Scientist: The starting design is a nanobody against a TfoX/Sxy family protein from Alphaproteobacteria.

Target: MAPSADFLAFLKDQLRGLGHITTRRMFSGAGLYCDGLIFALILRDTLYFKVDDGNRQAYEAEGLEPFTYEARGRKVRIGAYWQVPERLFDDPDEMLDWARGALAAARRAPAKKKPRAKSKRASG

Starting nanobody: QVQLQESGGGLVQAGGSLRLSCAASGNLSDFNGVGWYRQAPGKEREFVAGIIWELPLYADSVKGRFTISRDNAKNTVYLQMNSLKPEDTAVYYCAADNIDEMTSYWGQGTQVTVSS

Numbering runs sequentially along each chain, without an antibody scheme. How does the nanobody sit?

Colleague: Its framework residues Tyr37 and Phe47 rest against the target's Phe27 loop. In CDR2, Trp53 lies on the target's Leu41, Leu43, Phe67, Ile78 and Tyr81, while CDR3 runs past target Arg24, Met26 and Tyr33. All structures and binding effects here are computed, and none has been tested experimentally.

Scientist: Take the binder's isoleucine 51 to methionine, in CDR2, where it makes no steady target contact. How does that change predicted affinity?

Colleague: It probably raises it, so this variant becomes the baseline, our best design so far. Met51 only grazes target Phe27, and binder Tyr37 and Glu101 lose some packing. The contacts don't explain the gain.

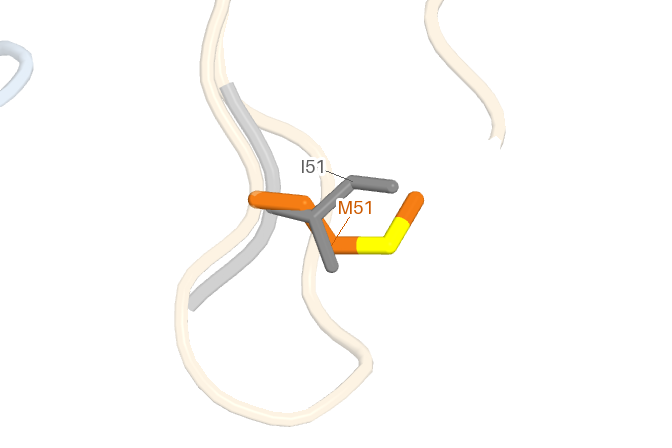
Isoleucine 51 to methionine, with no target residue close enough to draw; close-ups show old side chains gray, new ones orange and target residues blue. The close-ups each come from a single predicted structure, whose polar contacts are dashed; the discussion ignores those that don't recur across predictions.

Scientist: Now leucine 57 to serine, isoleucine 99 to tyrosine and glutamate 101 to valine. Leu57 brushes target Phe27, Ser28 and Arg44. In CDR3, Ile99 contacts target Met26, Ile38, Leu41 and Tyr33, and Glu101 touches Lys114. True or false: predicted binding weakens.

Colleague: False, it tightens, and all three carry forward. Ser57 hydrogen-bonds to target Ser28, Tyr99 keeps the same partners, and Val101 lies against Lys112 and Lys114. The pose shifts, bringing binder Val2 and Asp30 onto the target's C-terminal tail around Pro115. No single change can take the credit.

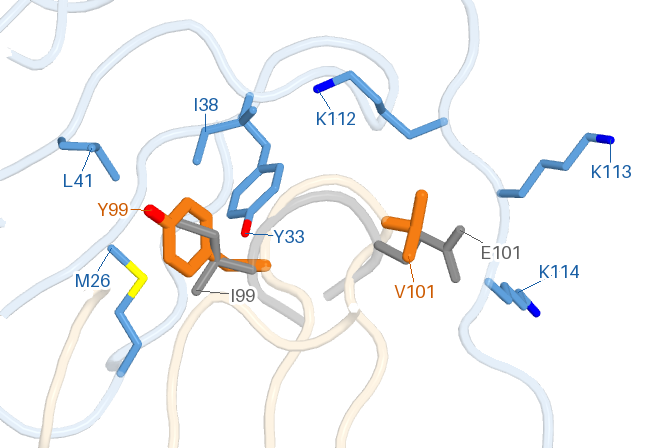
Isoleucine 99 to tyrosine and glutamate 101 to valine, with target Met26, Tyr33, Ile38, Leu41 and Lys112 to Lys114.

Scientist: Imagine only valine 34 to tryptophan, at a CDR1 position that skims target Phe27. How would affinity compare?

Colleague: It is predicted to be far lower than the baseline's. Trp34 still hardly reaches Phe27, and binder Val2 and Asp30 leave the tail. This position usually faces a nanobody's core, so the large ring may distort it.

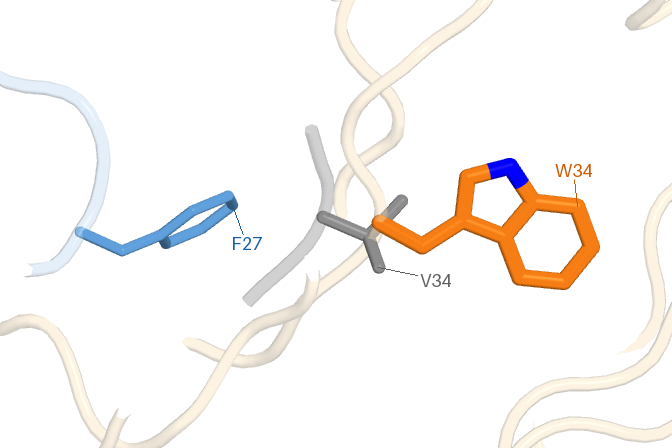
Valine 34 to tryptophan, with target Phe27.

Scientist: Would ordering glycine 35 to serine give me a better binder? That glycine also just grazes target Phe27.

Colleague: No, a worse one by prediction. Ser35 presses on Phe27 and the pose shifts, adding CDR3 contacts with target Arg24 and Ile38 but losing tail contacts. Even a small side chain may take up room the ring needs.

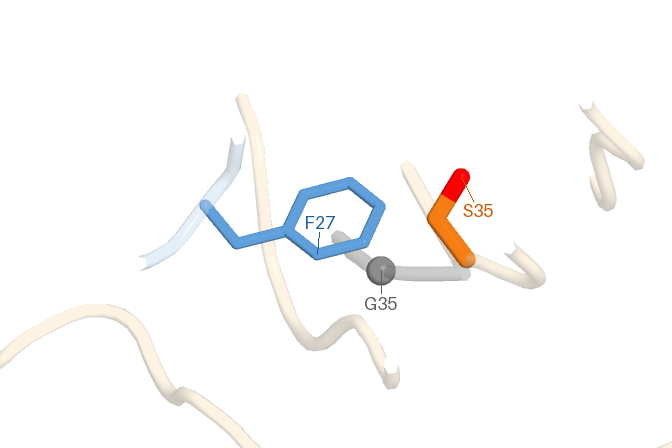
Glycine 35 to serine, with target Phe27.

Scientist: Consider aspartate 30 to glutamate, valine 101 to arginine and methionine 102 to tyrosine. Asp30 rests on target Pro115, Val101 on Lys112 and Lys114, and Met102 on Arg24, Tyr33 and Gly36. What happens to affinity?

Colleague: The prediction is that it falls. Glu30 nearly loses Pro115, Arg101 loses Lys114, and Tyr102 loses Gly36. A positive charge beside the target's lysines is one suspect, though the changes aren't separated.

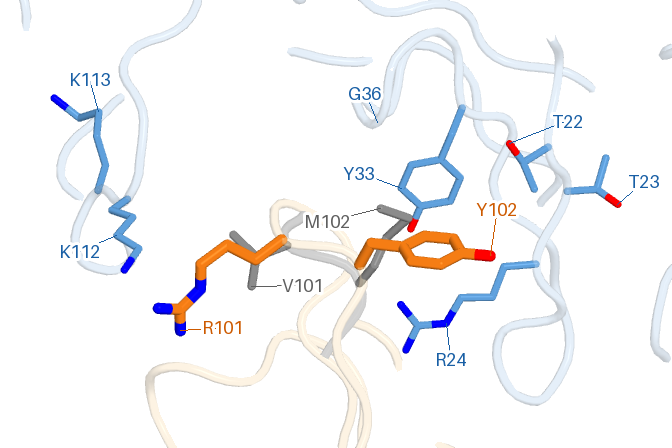
Methionine 102 to tyrosine and valine 101 to arginine, with target Arg24, Tyr33, Gly36, Lys112 and Lys113.

Scientist: Try glycine 26 to asparagine, glycine 50 to leucine and isoleucine 52 to glutamate. Their contacts are faint: Gly26 with target Arg116 to Lys118, Gly50 with Phe27, and Ile52 with Met26 and Leu43. True or false: this is expected to bind less tightly.

Colleague: True, by a wide margin. No reliable pose emerges, so there are no new contacts to read. Leucine might crowd Phe27, and glutamate might bury a charge among hydrophobic groups.

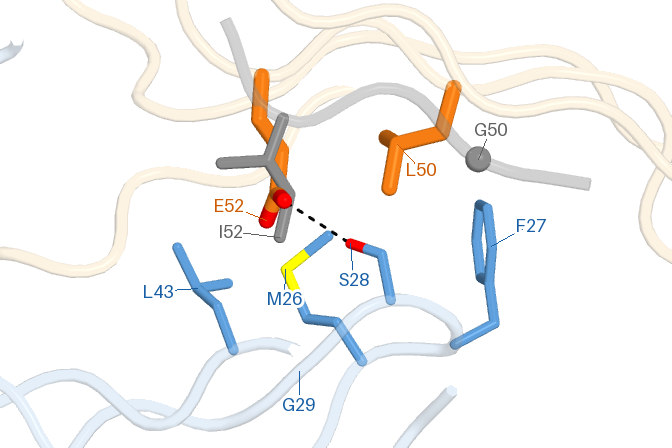
Isoleucine 52 to glutamate and glycine 50 to leucine, with target Met26, Phe27, Ser28 and Leu43.

Scientist: Picture asparagine 98 to leucine, tyrosine 99 to serine and threonine 103 to proline. Asn98 touches target Pro115, Tyr99 covers the Met26, Ile38 and Leu41 patch, and Thr103 skims Arg24 and the tail. How does that compare?

Colleague: Modelled affinity is much lower. In a shifted pose, Leu98 only brushes target Lys113 and Pro103 meets Phe27. Ser99 barely reaches Ile38 and lacks the backbone hydrogen bond to target Tyr33. Uncovering that hydrophobic patch plausibly contributes, as may proline's constraint on the loop.

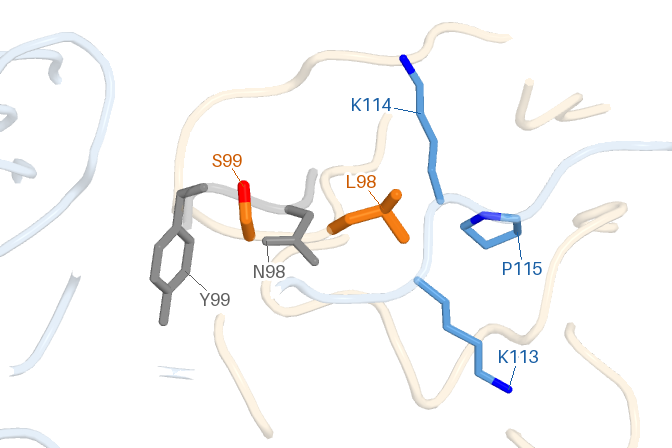
Tyrosine 99 to serine and asparagine 98 to leucine, with the old binder laid onto the new pose beside target Lys113 to Pro115.

Scientist: Is alanine 95 to threonine worth ordering? Ala95, at the base of CDR3, sits against target Phe27.

Colleague: No, it is predicted to bind worse. Thr95 is larger yet touches Phe27 less, and the pose moves, gaining contacts with target Arg24 but shedding some with the tail. The branched side chain may fit this space poorly.

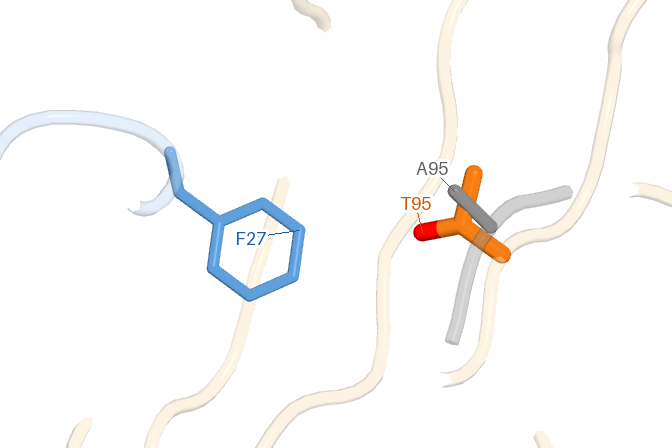
Alanine 95 to threonine, with target Phe27.

Scientist: What do glycine 33 to methionine, serine 57 to threonine and aspartate 97 to methionine do to affinity? Gly33 grazes target Phe27, Ser57 bonds to Ser28, and Asp97 lies against Phe27.

Colleague: They probably leave it unchanged, and the baseline stays. Met33 settles on target Met26 and Phe27, while Thr57 and Met97 barely keep their partners and binder Val2 and Asp30 leave the tail. Gains and losses may cancel, so losing those tail contacts doesn't always mean a worse prediction.

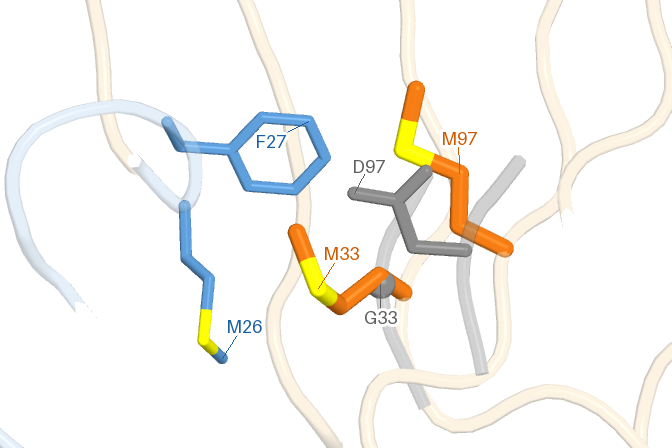
Glycine 33 to methionine and aspartate 97 to methionine, with target Met26 and Phe27.

Scientist: Take aspartate 30 to isoleucine, tryptophan 53 to leucine and glutamate 54 to glutamine. Asp30 touches target Pro115, and Trp53 spans Leu41, Leu43, Phe67, Tyr69 and Ile78. Glu54 contacts target Tyr69 and Ala71 and forms a salt bridge with Arg72. True or false: predicted binding is weaker.

Colleague: True, far weaker. Ile30 has no steady partner, Leu53 loses Leu43 and Tyr69, and Gln54 keeps only its packing against Tyr69. Leucine may be too small for that broad hydrophobic surface.

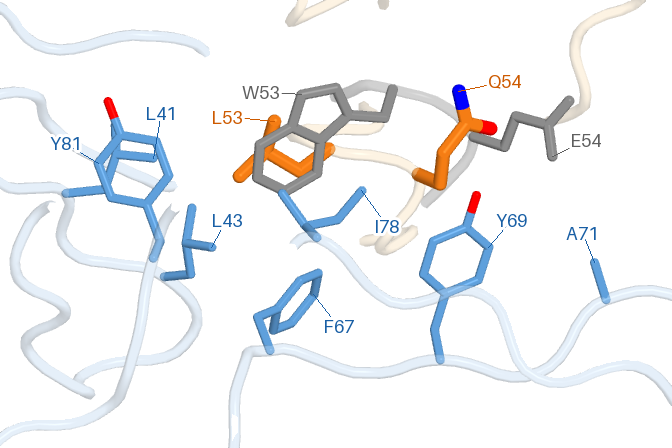
Tryptophan 53 to leucine and glutamate 54 to glutamine, with target Leu41, Leu43, Phe67, Tyr69 and Ile78.

Scientist: Suppose glutamate 54 to glutamine is the only change, at the residue pairing with target Arg72. How would affinity compare?

Colleague: It is predicted to be comparable, so the baseline keeps glutamate. Gln54 loses the salt bridge but retains its packing and backbone hydrogen bond with target Tyr69. The charge seems dispensable, which points to positions 30 and 53, or the combination, for the previous drop.

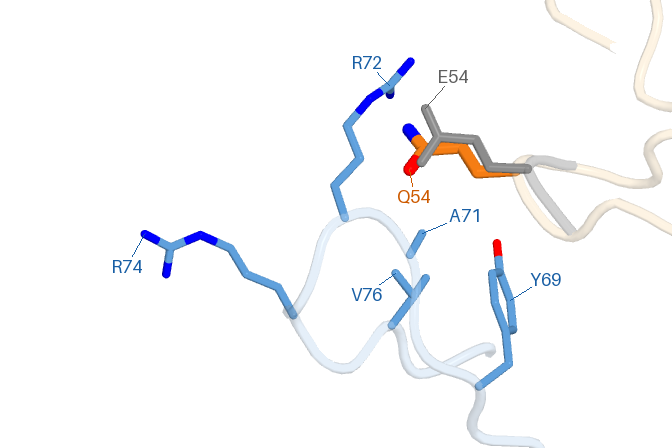
Glutamate 54 to glutamine, with target Tyr69, Ala71, Arg72 and Arg74.

Scientist: Would I get a better binder from aspartate 30 to alanine, glycine 33 to arginine and serine 57 to threonine? The old residues meet target Pro115, Phe27 (faintly) and Ser28, respectively.

Colleague: No, the prediction is far worse, with no dependable pose. Thr57 and a methionine at 33 were tolerated together earlier, so suspicion falls on Ala30 or on arginine's charge near target Met26 and Phe27.

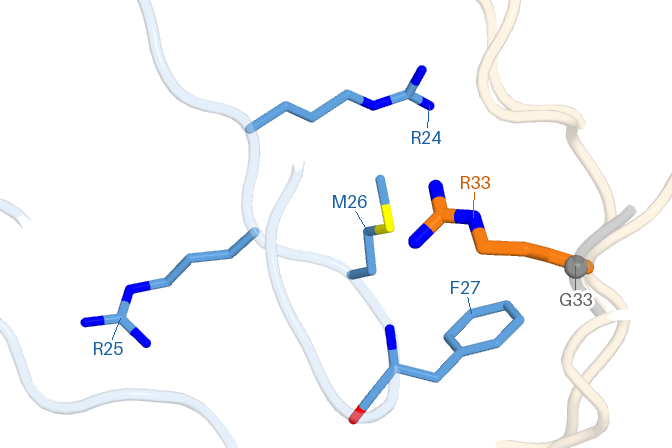
Glycine 33 to arginine, with target Arg24, Arg25, Met26 and Phe27.

Scientist: How do leucine 55 to methionine, serine 57 to leucine and serine 104 to phenylalanine affect affinity? Leu55 rests on target Phe67 and Tyr69, while Ser57 and Ser104 hydrogen-bond to target Ser28 and Arg24, respectively.

Colleague: They probably raise it, and this becomes the baseline. Met55 keeps both aromatic partners and adds target Leu43 and Arg44. Leu57 and Phe104 make only glancing contacts, so neither serine's hydrogen bond appears essential. Methionine's longer reach is a plausible reason, but it isn't isolated.

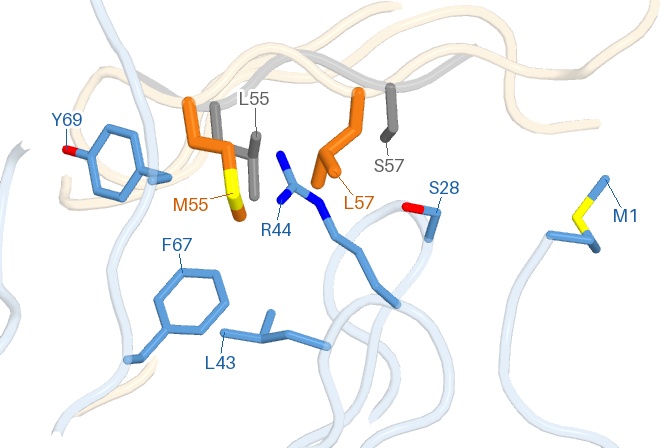
Leucine 55 to methionine and serine 57 to leucine, with target Ser28, Leu43, Arg44, Phe67 and Tyr69.

Scientist: Now tyrosine 99 to isoleucine alone, where the ring covers target Met26, Ile38 and Leu41. True or false: it is predicted to bind less tightly.

Colleague: True. Ile99 keeps the backbone bond to target Tyr33 but loses Leu41, and binder Met102 slips off target Gly36. The ring seems to fill this patch better, suggesting it helped when first introduced.

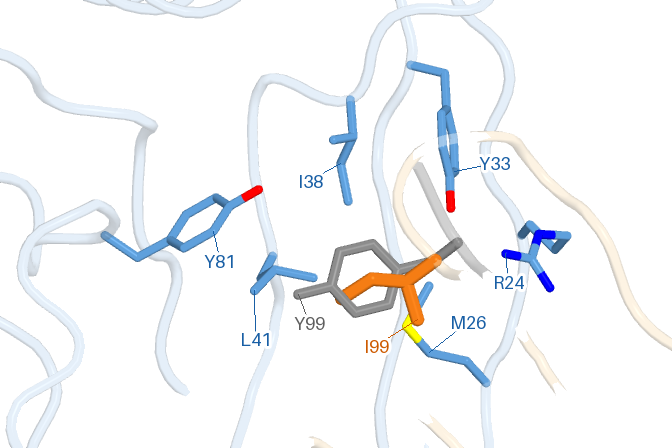
Tyrosine 99 to isoleucine, with target Met26, Tyr33, Ile38 and Leu41.

Scientist: Imagine just valine 101 to arginine, where valine lies against target Lys112 and Lys114. How does it compare?

Colleague: Expected affinity is lower. Arg101 packs against target Lys113 and bonds to its backbone, but leaves both former partners, and binder Val2 and Ser25 lose their tail contacts. A compact, neutral group may suit the lysines' hydrocarbon stems better than another positive charge.

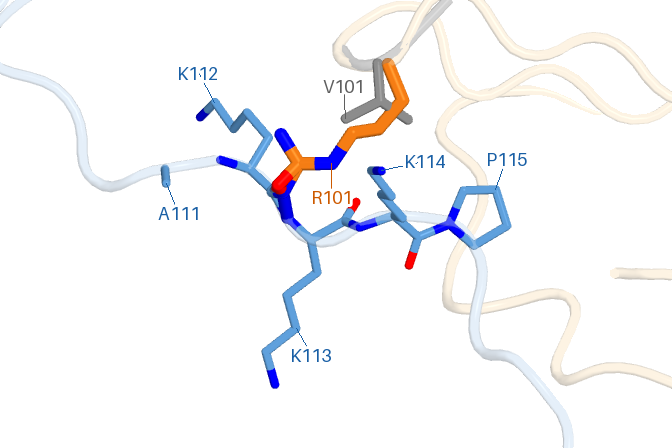
Valine 101 to arginine, with target Ala111 to Pro115.

Scientist: Should I order aspartate 100 to threonine, valine 101 to threonine and phenylalanine 104 to glutamine? Asp100 touches target Lys112, Val101 touches Lys112 and Lys114, and Phe104 skims Arg24 and Phe27.

Colleague: No, that is modelled as a much worse binder. Thr100 bonds to the backbone of target Ser123, but Thr101 only brushes the lysines and Gln104 has no steady contact. Losing both a negative charge and a hydrophobic group beside this basic tail may be costly.

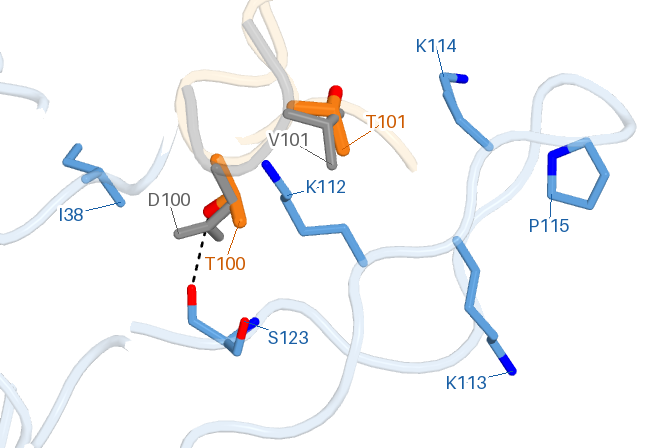
Aspartate 100 to threonine and valine 101 to threonine, with target Lys112 to Pro115 and Ser123.

Scientist: Consider tryptophan 53 to phenylalanine, aspartate 97 to leucine and tyrosine 99 to isoleucine. Trp53 and Tyr99 cover their hydrophobic patches, and Asp97 touches target Phe27 and now pairs with Arg24. What happens to affinity?

Colleague: It is predicted to drop. Phe53 loses target Leu43 but gains a backbone bond to Tyr69 as binder Glu54 loses its own. Leu97 trades the salt bridge for contact with target Met26. Ile99 keeps its patch here, but it was unfavorable alone, so the other changes can't be judged separately.

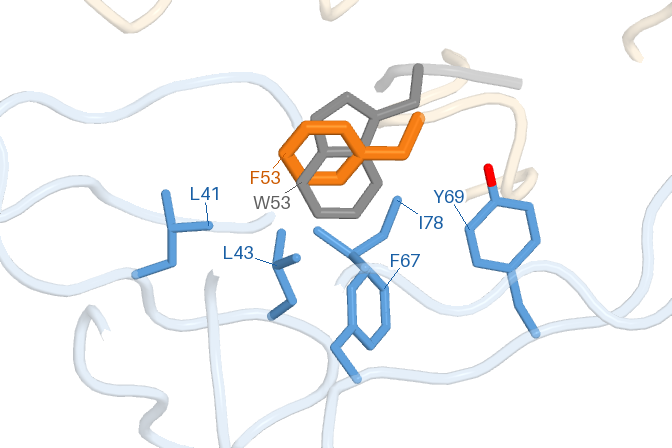
Tryptophan 53 to phenylalanine, with target Leu41, Leu43, Phe67, Tyr69 and Ile78.

Scientist: Which design is best overall?

Colleague: The baseline carrying Met51, Met55, Tyr99, Val101 and Phe104, with position 57 back at leucine. It is predicted to bind far better than the start, with a confidently modelled interface.

Final nanobody: QVQLQESGGGLVQAGGSLRLSCAASGNLSDFNGVGWYRQAPGKEREFVAGMIWEMPLYADSVKGRFTISRDNAKNTVYLQMNSLKPEDTAVYYCAADNYDVMTFYWGQGTQVTVSS

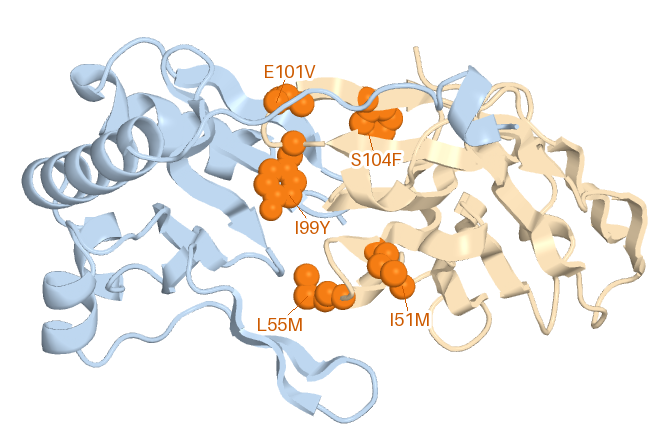
The final complex, with the target pale blue, the binder pale orange and side chains that differ from the start as orange spheres.

Scientist: So what does this target want from a binder?

Colleague: The predictions favor large side chains on two adjoining hydrophobic patches. Binder Trp53 and Met55 cover the one around target Leu43, Phe67 and Tyr69, and Tyr99 covers Met26, Ile38 and Leu41. The clearest evidence is for tyrosine at 99, since the other two change only in combinations. They also favor methionine at 51, for unclear reasons.

Around target Phe27, they favor keeping binder Val34, Gly35 and Ala95 small, alongside the unaltered Tyr37 and Phe47. Along the basic tail, they favor valine at 101, with Asp30 and Asp100 retained on weaker evidence. At 54, glutamine does about as well as glutamate. Avoid crowding the target's Phe27, shrinking the binder's aromatic anchors, or placing arginine beside the target's lysines.